Biochemist: The target is a bacterial HMA domain-containing protein, or possibly one domain of it: MIEKTFSVEGMSCGHCKAAVEGELGKLPGVERSNADFETGIVEVRYDEGRVGPEDLKGAIEEAGYEVKA

The binder is an antibody Fv that starts as: VH: QVQLQESGPGLVKPSETLSLTCTVSGGSITYYYRAWGWIRQPPGKGLEWIGSILEGGITLYNPSLKSRVTISVDTSKNQFSLKMNSMTAADTAVYYCARARRRKIPSLGIIFISYFLYWGQGTLVTVSS VL: QSALTQPPSVSGAPGQRVAISCTGSSANFAEGVGVHWYQQLPRTAPKLLIYGNSKRPSGVPDRFSGSQSGTSASLVITGLQPEDEADYFCQSFDINLNAAVFGTGTKVTVL

Predicted starting complex, target first:
């Protein structure tokens, strides 16, 4: 298991948190996540053998938000 | 950065089968939320979507071409391919491979292909005797 | 399969504003699907210019803007420059055909 953080634009409320964490949770190998809409930081703990950073980015984007470079 | 490159023959005889391969570098063909597609453009004309393959091996095809098109993936080579049967002069075109965003409409449960962000350079295929 | 309809050509002088329409059926404009726009310079691959109706990818100037209403979408180029002379294609997804659909294409000429 490894932890990674993403800086994310456009998260402003609790619905944003639930949407991001819900989409990340659909990915195989994601153990837990925390989307902090006050800081714009998304933390993810995941199995790097099952998912990669681009998949996590894709989940955040599917929820409707943009990951900063 | 993700890069796509088409490879295959530039000349195909009428009635024969076209076989093209797209090699993906700087990224993985197994990414979620992506679709891998083929789009063609006859000289001086518009763009026509041929089909795409999604994660899990799901394929979507242009209904007008579906009977003669197969798209497949080879994850060990990080490649996806187009096979098109019964080629005619009308199939002469530049063929592009491209990576699209795969999206879902939650209220309808529909999985669909959104925008194509990364494109190959394109390869001209001429159908001639 | 039907294509999204675009005017064959539009033109403008440098600094002018041009608009390109993209029209189709309700199946092409279902909520959540979005309309995307591509610029194709001569002898090059298409390049994504606008996605999700109005969003610009990094590196696309803000003089390019997009909108969608009903079964019509529009790409607007303000401050037209010589390098904007290209072909422009819209694209959407047809929820009935389960197919990506490109527009017929518009040639922009800078006078």
């Amino acid at each position: 298991m490894i932890e990674k953080t993403f800086s994310v634009e456009g998260m402003s409320c609790g619905h944003c948190k639930a949407a991001v964490e819900g989409e990340l949770g659909k990915l195989p190998g994601v153990e837990r996540s925390n989307a902090d809409f006050e800081t714009g930081i998304v933390e993810v703990r995941y199995d790097e053998g099952r998912v990669g950073p681009e998949d996590l980015k894709g989940a955040i984007e599917e929820a409707g938000y943009e990951v900063k470079a | 950065q993700v890069q796509l490159q088409e490879s295959g023959p530039g000349l195909v005889k009428p009635s024969e089968t076209l076989s093209l391969t797209c090699t993906v570098s700087g990224g993985s063909i197994t990414y979620y939320y992506r679709a891998w597609g083929w789009i063609r453009q006859p000289p001086g004309k518009g763009l026509e979507w041929i089909g795409s393959i999604l994660e899990g091996g799901i394929t979507l095809y242009n209904p007008s071409l579906k009977s003669r098109v197969t798209i497949s993936v080879d994850t060990s080579k990080n490649q996806f391919s187009l096979k098109m049967n019964s080629m005619t002069a009308a199939d002469t075109a530049v063929y592009y491979c491209a990576r699209a965003r795969r999206r879902k409409i939650p209220s309808l449960g529909i999985i669909f292909i959104s925008y194509f962000l990364y494109w190959g350079q394109g390869t001209l295929v001429t159908v001639s005797s | 399969q039907s294509a999204l309809t675009q005017p064959p050509s539009v033109s403008g002088a440098p600094g002018q504003r041009v608009a390109i329409s993209c029209t189709g059926s309700s199946a092409n404009f279902a909520e959540g699907v979005g309309v995307h726009w591509y610029q194709q310079l001569p002898r090059t691959a298409p390049k994504l210019l606008i996605y999700g109706n109005s969003k610009r990818p990094s590196g696309v100037p803000d003089r390019f803007s997009g909108s969608q209403s009903g079964t019509s979408a529009s790409l607007v180029i303000t401050g037209l420059q010589p390098e904007d002379e290209a072909d422009y294609f819209c694209q959407s997804f047809d929820i009935n055909l389960n197919a990506a659909v490109f527009g017929t294409g518009t040639k922009v000429t800078v006078l």

Where does it sit?

Structural biologist: On an acidic, largely helical surface. The structures and binding outcomes here are all predictions, with no measurements behind them. HC and LC mark the binder's heavy and light chains, each numbered sequentially.

HC Tyr33 lies against target Leu27, Gly58, Ala59 and Glu62 and hydrogen-bonds to Glu23, while HC Tyr32 covers target Leu27, Pro28 and Asp55. HC Arg34 forms a salt bridge with target Glu54, HC Arg101 with Glu61 and Glu62, and HC Arg103 with Glu62. We compare each variant with the best design so far, the reference.

Biochemist: What does HC T30N do?

Structural biologist: It is predicted to bind more weakly. HC Thr30 has no stable target contact, and the asparagine variant cannot be placed reliably, so the contacts offer no explanation.

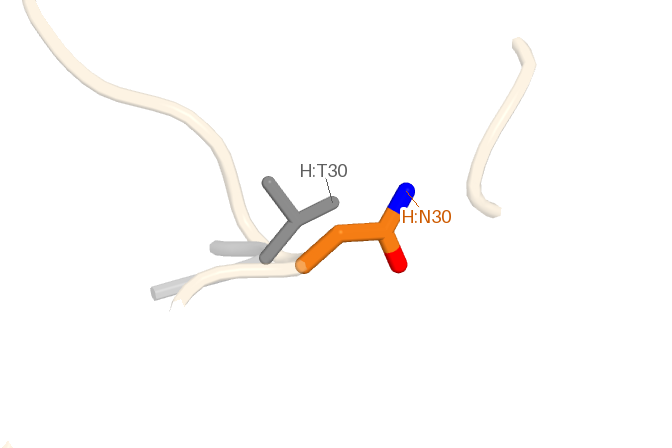
HC T30N, with the old side chain gray and the new one orange; target residues, blue in close-ups, are too distant to appear here. Only one of the repeated predictions is pictured each time, with dashes for its possible hydrogen bonds; a bond that most other predictions lack is treated as absent in the text.

Biochemist: And HC T30N together with LC K55R?

Structural biologist: Predicted binding is again weaker. Neither original residue engages the target steadily, and the variant's position is uncertain. The LC arginine keeps the positive charge but does not make up for HC T30N.

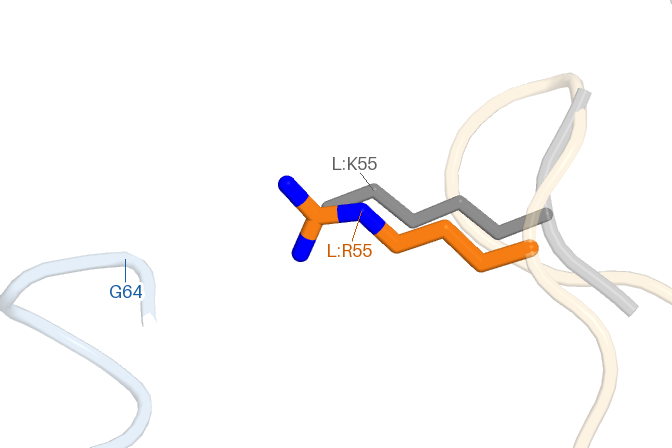
LC K55R, shown with target Gly64.

Biochemist: What about HC P106K with HC Y115K?

Structural biologist: Predicted binding is about the same. These CDR-H3 positions make no lasting target contact before or after, so simply adding positive charge seems insufficient. The starting design remains the reference.

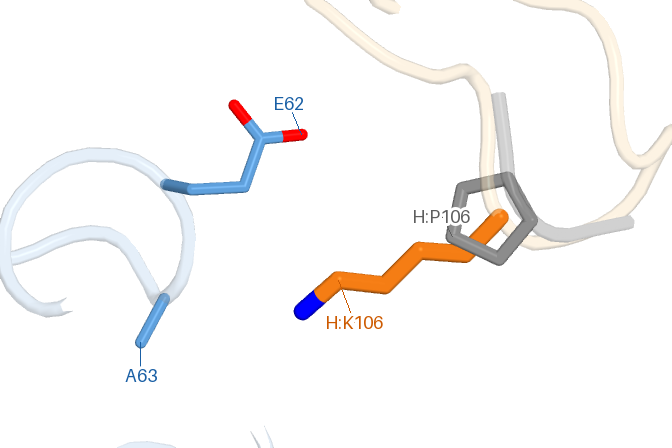
HC P106K, shown with target Glu62 and Ala63.

Biochemist: How does LC E31A fare?

Structural biologist: It is about as likely to bind, by the model. It removes a negative charge from CDR-L1, but neither glutamate nor alanine holds a contact with the target. The reference stays.

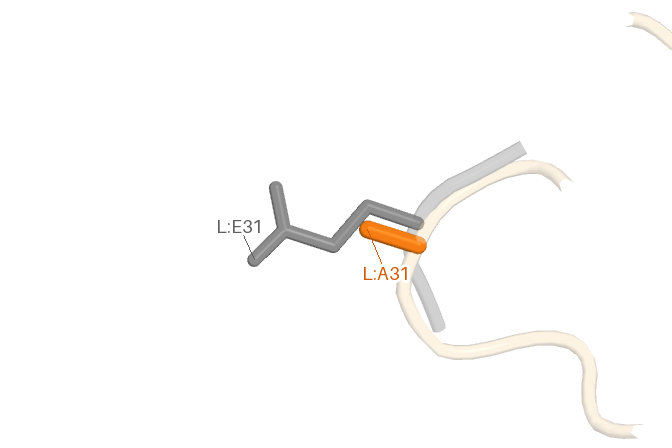
LC E31A, with no target residue near enough to show.

Biochemist: What happens with HC Y33K?

Structural biologist: It is predicted to bind far more weakly. The tyrosine in CDR-H1 supplies both a broad packing surface and a hydrogen bond to target Glu23. With lysine, no dependable arrangement emerges. A flexible, charged chain probably cannot replace a ring over target Leu27, Gly58 and Ala59, even with acids nearby.

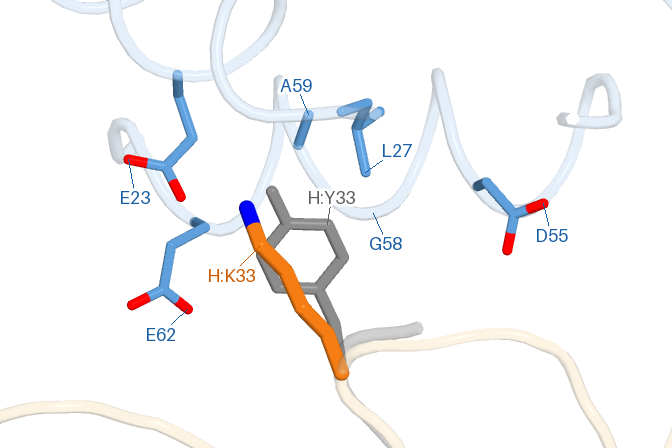
HC Y33K overlaid on the reference pose, with target Glu23, Leu27, Gly58, Ala59 and Glu62.

Biochemist: And HC Y31R with HC R102K?

Structural biologist: That pair is computed to be unfavorable. HC Tyr31 rests against target Glu54, and HC Arg102 only grazes Glu62. Lost tyrosine packing may matter, but the variant's placement is unclear and the two effects cannot be separated.

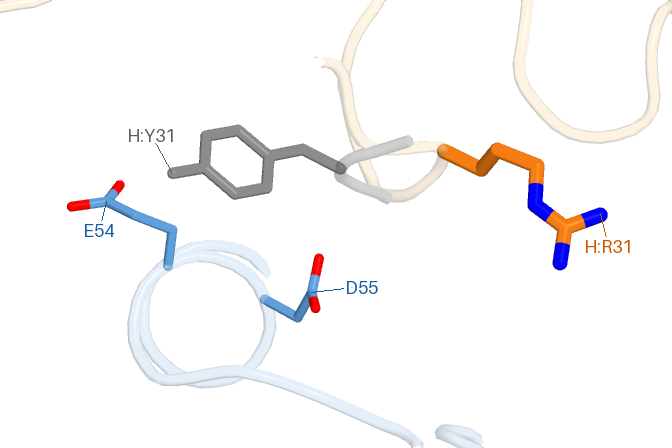
HC Y31R overlaid on the reference pose, with target Glu54 and Asp55.

Biochemist: Suppose we combine HC T30N, R34K, P106K and Y115K.

Structural biologist: That variant is predicted to bind more tightly and becomes the reference. Where HC Arg34 pairs with target Glu54, HC Lys34 pairs with Asp55, which also gains a hydrogen bond from HC Asn30. HC Arg99 takes over the salt bridge to target Glu54. The two new CDR-H3 lysines make no steady contact.

Nearby, HC Tyr32 gains packing against target Val51 but loses its backbone hydrogen bond to Asp55. HC Tyr33 adds a bond to the backbone of target Glu23, and HC Tyr31 leaves Glu54. The rearranged network may serve the two neighboring acids better. HC R34K is the only mutation we have not already seen, but it may depend on the others, and all four carry forward.

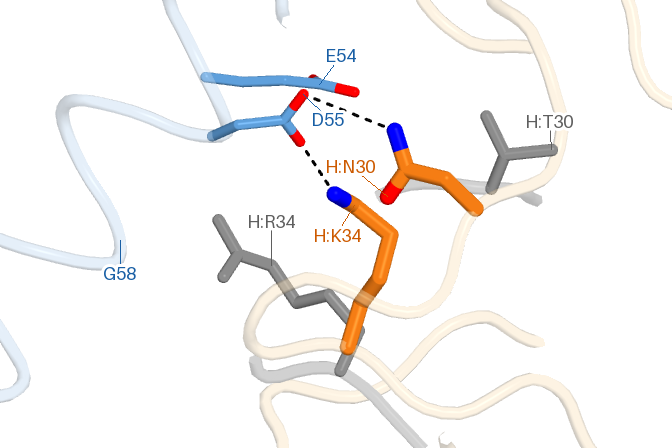
HC R34K and T30N, shown with target Glu54, Asp55 and Gly58.

Biochemist: On that background, what does HC R101Q do?

Structural biologist: Predicted binding is stronger, and the mutation is kept. The arginine's salt bridge to target Glu61 becomes a glutamine hydrogen bond, while LC Tyr51 gains packing against target Glu66. A shorter, neutral donor may fit this part of CDR-H3 better while still satisfying the carboxylate.

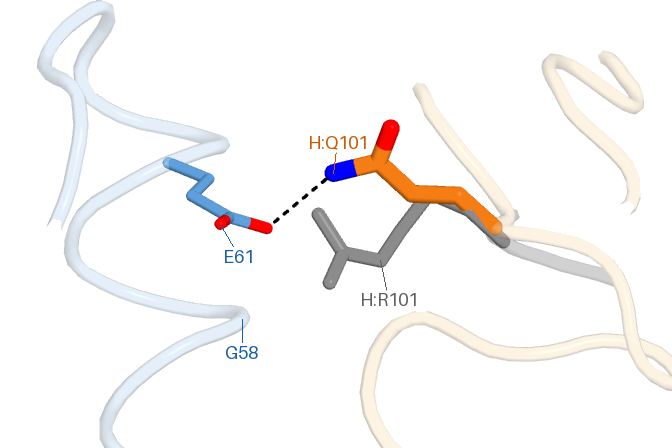
HC R101Q, shown with target Gly58 and Glu61.

Biochemist: What about HC K34A?

Structural biologist: It is far less likely to bind, by the model. Alanine cannot make the lysine's salt bridge to target Asp55, and the Fv has no well-defined placement. Since this is a single mutation, it suggests that the lysine's reach and charge matter.

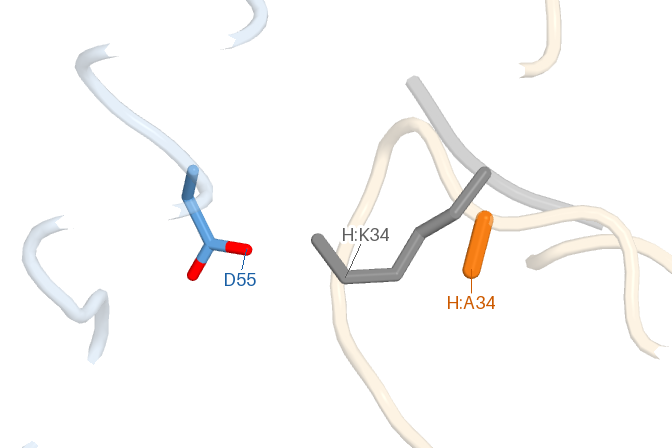
HC K34A overlaid on the reference pose, with target Asp55.

Biochemist: How about HC Y33H?

Structural biologist: Predicted binding is much weaker, with no trustworthy pose. Histidine is aromatic and can hydrogen-bond, but it is shorter and more polar. It probably cannot cover target Leu27 and Ala59 while reaching the side chain and backbone of Glu23, as tyrosine does.

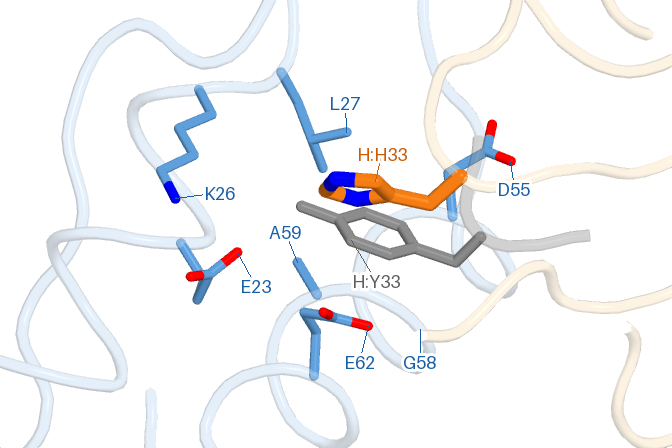
HC Y33H among target Glu23, Lys26, Leu27, Gly58, Ala59 and Glu62.

Biochemist: And HC N30T with HC L54G?

Structural biologist: Together they are computed to be strongly unfavorable. The restored threonine keeps the hydrogen bond to target Asp55, and HC position 54, in CDR-H2, has no steady contact either way. The losses lie elsewhere: HC Tyr33's bond to the backbone of target Glu23, and HC Lys104's backbone bond to Glu62. Glycine might loosen support for the binding loops, though neither mutation is isolated.

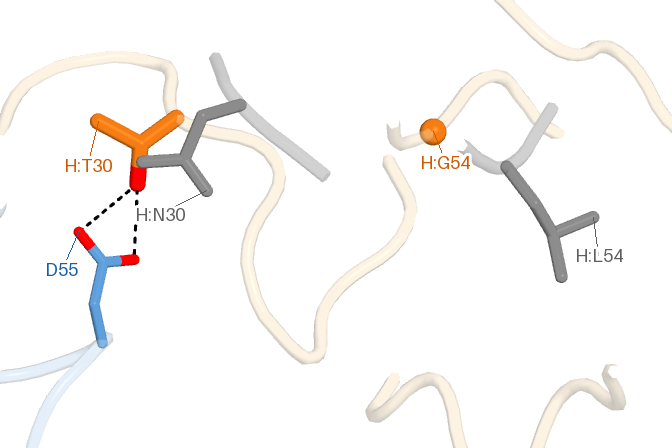
HC N30T and L54G, shown with target Asp55.

Biochemist: What comes of HC I111P with LC E31A?

Structural biologist: This variant is more likely to bind, by the model, and both mutations enter the reference. Neither position touches the target consistently, before or after, so contacts do not explain the gain. Proline might restrain CDR-H3 usefully, but LC E31A's neutral result on the starting background does not establish that proline is responsible.

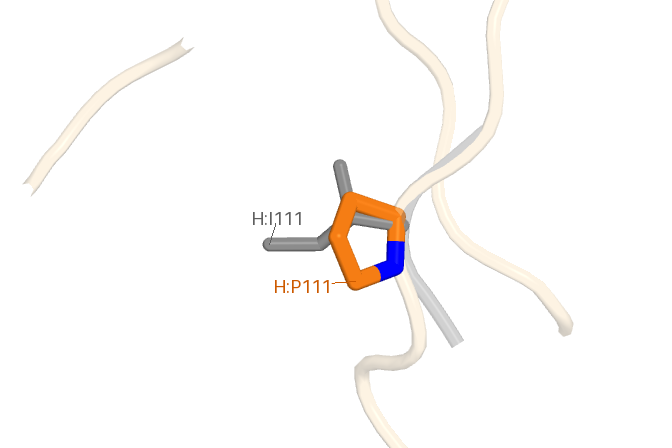
HC I111P, with no target residue within drawing range.

Biochemist: And HC Y31F with HC L54I?

Structural biologist: The pair is computed to be favorable and is carried forward. One mutation removes a hydroxyl, and the other moves a branch in a hydrophobic side chain. Old and new residues alike lack stable target contacts, so the cause is unclear; packing within the antibody is one possibility.

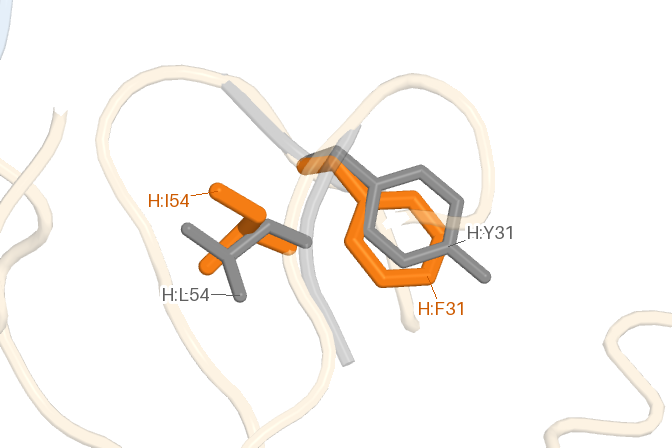
HC Y31F and L54I, with no target residue close enough to show.

Biochemist: What does HC Y33L give?

Structural biologist: Much weaker predicted binding, and no reliable complex. Leucine is hydrophobic, but lacks the flat ring and the hydroxyl available to bond with target Glu23. Hydrophobicity alone appears insufficient here.

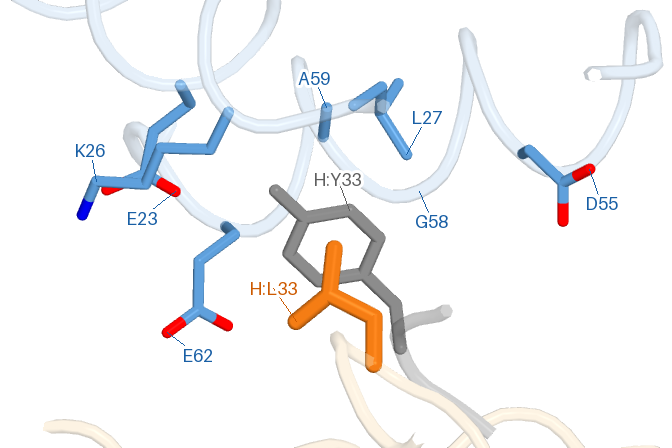
HC Y33L among target Glu23, Lys26, Leu27, Gly58, Ala59 and Glu62.

Biochemist: How does HC Y32K compare?

Structural biologist: It is predicted to bind far more weakly. Lysine still lies against target Leu27 and Asp55, adding a salt bridge to Asp55 and a hydrogen bond to the Arg50 backbone. However, the tyrosine's packing with target Pro28 and Val51 disappears, as does LC Lys55's salt bridge to target Glu66. The new polar contacts apparently cannot repay those losses.

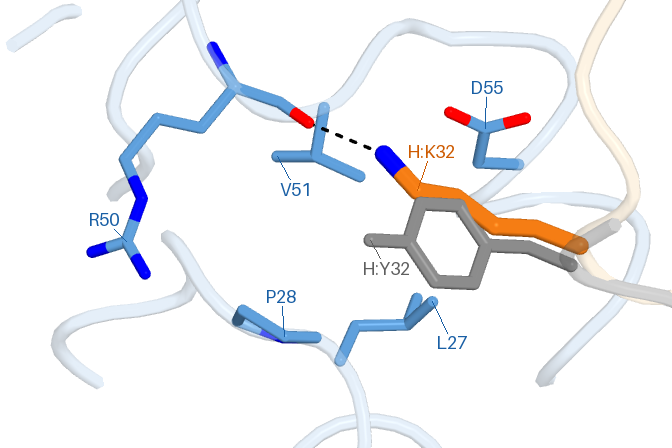
HC Y32K, shown with target Leu27, Pro28, Arg50, Val51 and Asp55.

Biochemist: What about HC K34N with HC R103H?

Structural biologist: That variant is much less likely to bind, by the model, and its pose is unresolved. The original residues form salt bridges with target Asp55 and Glu62, respectively. Asparagine is neutral and histidine mostly so, and both are shorter, so both bridges are probably lost. Their individual costs are unknown.

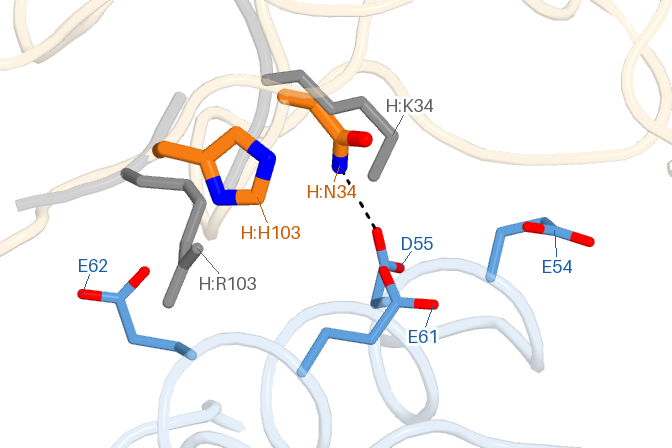
HC R103H and K34N, shown with target Glu54, Asp55, Glu61 and Glu62.

Biochemist: And HC Y32R, Y33M and K104Q with LC Y51L?

Structural biologist: Predicted binding is far weaker, with no convincing placement. The set removes both CDR-H1 rings around target Leu27, plus the LC framework tyrosine that contacts and hydrogen-bonds to target Glu66. HC Lys104 bonds to target Glu62 through its backbone, which glutamine could in principle preserve. The lost tyrosines are plausible causes, but no single mutation can be blamed.

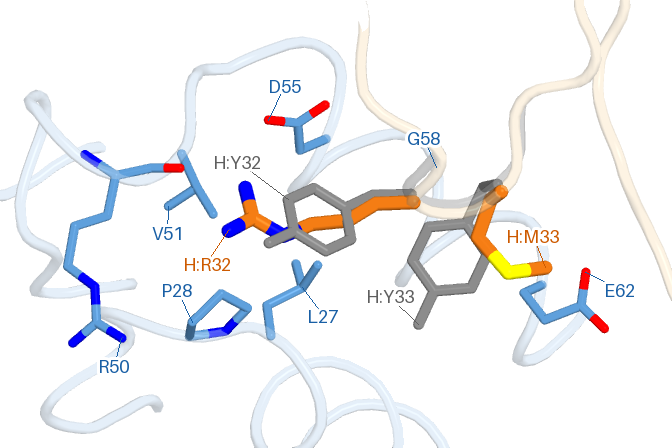
HC Y33M and Y32R overlaid on the reference pose, with target Leu27, Pro28, Val51, Asp55 and Glu62.

Biochemist: What happens with HC Y32M, Y33W, Q101L and Y118F?

Structural biologist: The combination is computed to be highly unfavorable, and its geometry is uncertain. The leucine and phenylalanine side chains cannot reproduce the hydrogen bonds from HC Gln101 to target Glu61 and from HC Tyr118 to target Glu54. Methionine gives up a packing ring, and tryptophan may be too bulky for HC Tyr33's place. Any of these could contribute.

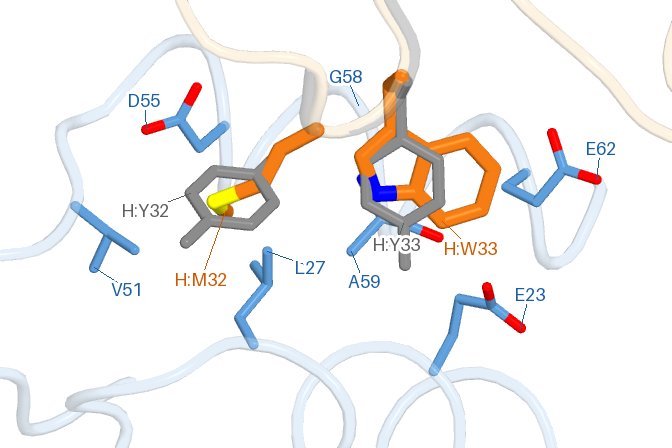
HC Y33W and Y32M overlaid on the reference pose, with target Glu23, Leu27, Val51, Asp55 and Glu62.

Biochemist: Which design comes out best overall?

Structural biologist: The one carrying HC T30N, Y31F, R34K, L54I, R101Q, P106K, I111P and Y115K, plus LC E31A. It is predicted to bind far more tightly than the start, with a confidently modelled interface. Its sequence is: VH: QVQLQESGPGLVKPSETLSLTCTVSGGSINFYYKAWGWIRQPPGKGLEWIGSIIEGGITLYNPSLKSRVTISVDTSKNQFSLKMNSMTAADTAVYYCARAQRRKIKSLGIPFISKFLYWGQGTLVTVSS VL: QSALTQPPSVSGAPGQRVAISCTGSSANFAAGVGVHWYQQLPRTAPKLLIYGNSKRPSGVPDRFSGSQSGTSASLVITGLQPEDEADYFCQSFDINLNAAVFGTGTKVTVL

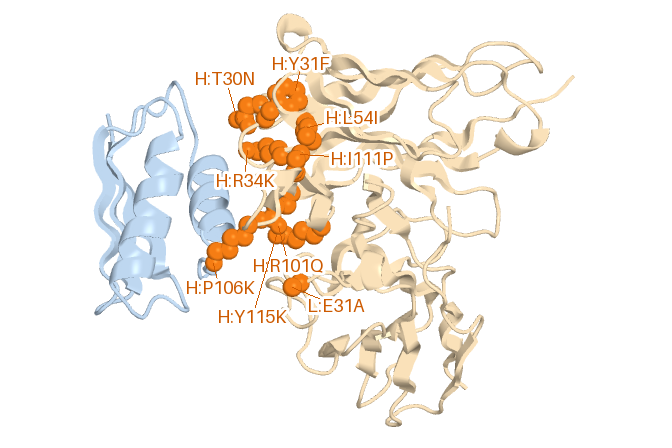
The whole final complex, with the target pale blue, the binder pale orange and side chains that differ from the start as orange spheres.

Biochemist: So what does this target want from a binder?

Structural biologist: The predictions favor an aromatic center surrounded by well-placed partners for the target's acids. At the center, HC Tyr32 covers target Leu27, Pro28 and Val51, while HC Tyr33 spans Leu27, Gly58 and Ala59 and hydrogen-bonds to Glu23.

Around them, target Asp55 takes a positive charge from HC Lys34 and a hydrogen bond from HC Asn30. Target Glu54 pairs with HC Arg99 and Tyr118, target Glu62 with HC Arg103 and the HC Lys104 backbone, and target Glu66 with LC Tyr51 and Lys55. At target Glu61, neutral HC Gln101 is favored over arginine, and HC Lys115 supplies a salt bridge in the final complex. Away from the contacts, the favored design has HC Phe31, Ile54 and Pro111 and LC Ala31, though their gains appear only in pairs.

The predictions argue against replacing either central tyrosine, putting a short neutral residue at HC 34 or, less certainly, putting glycine at HC 54. Acidic as this surface is, they do not favor positive charge at the expense of aromatic packing.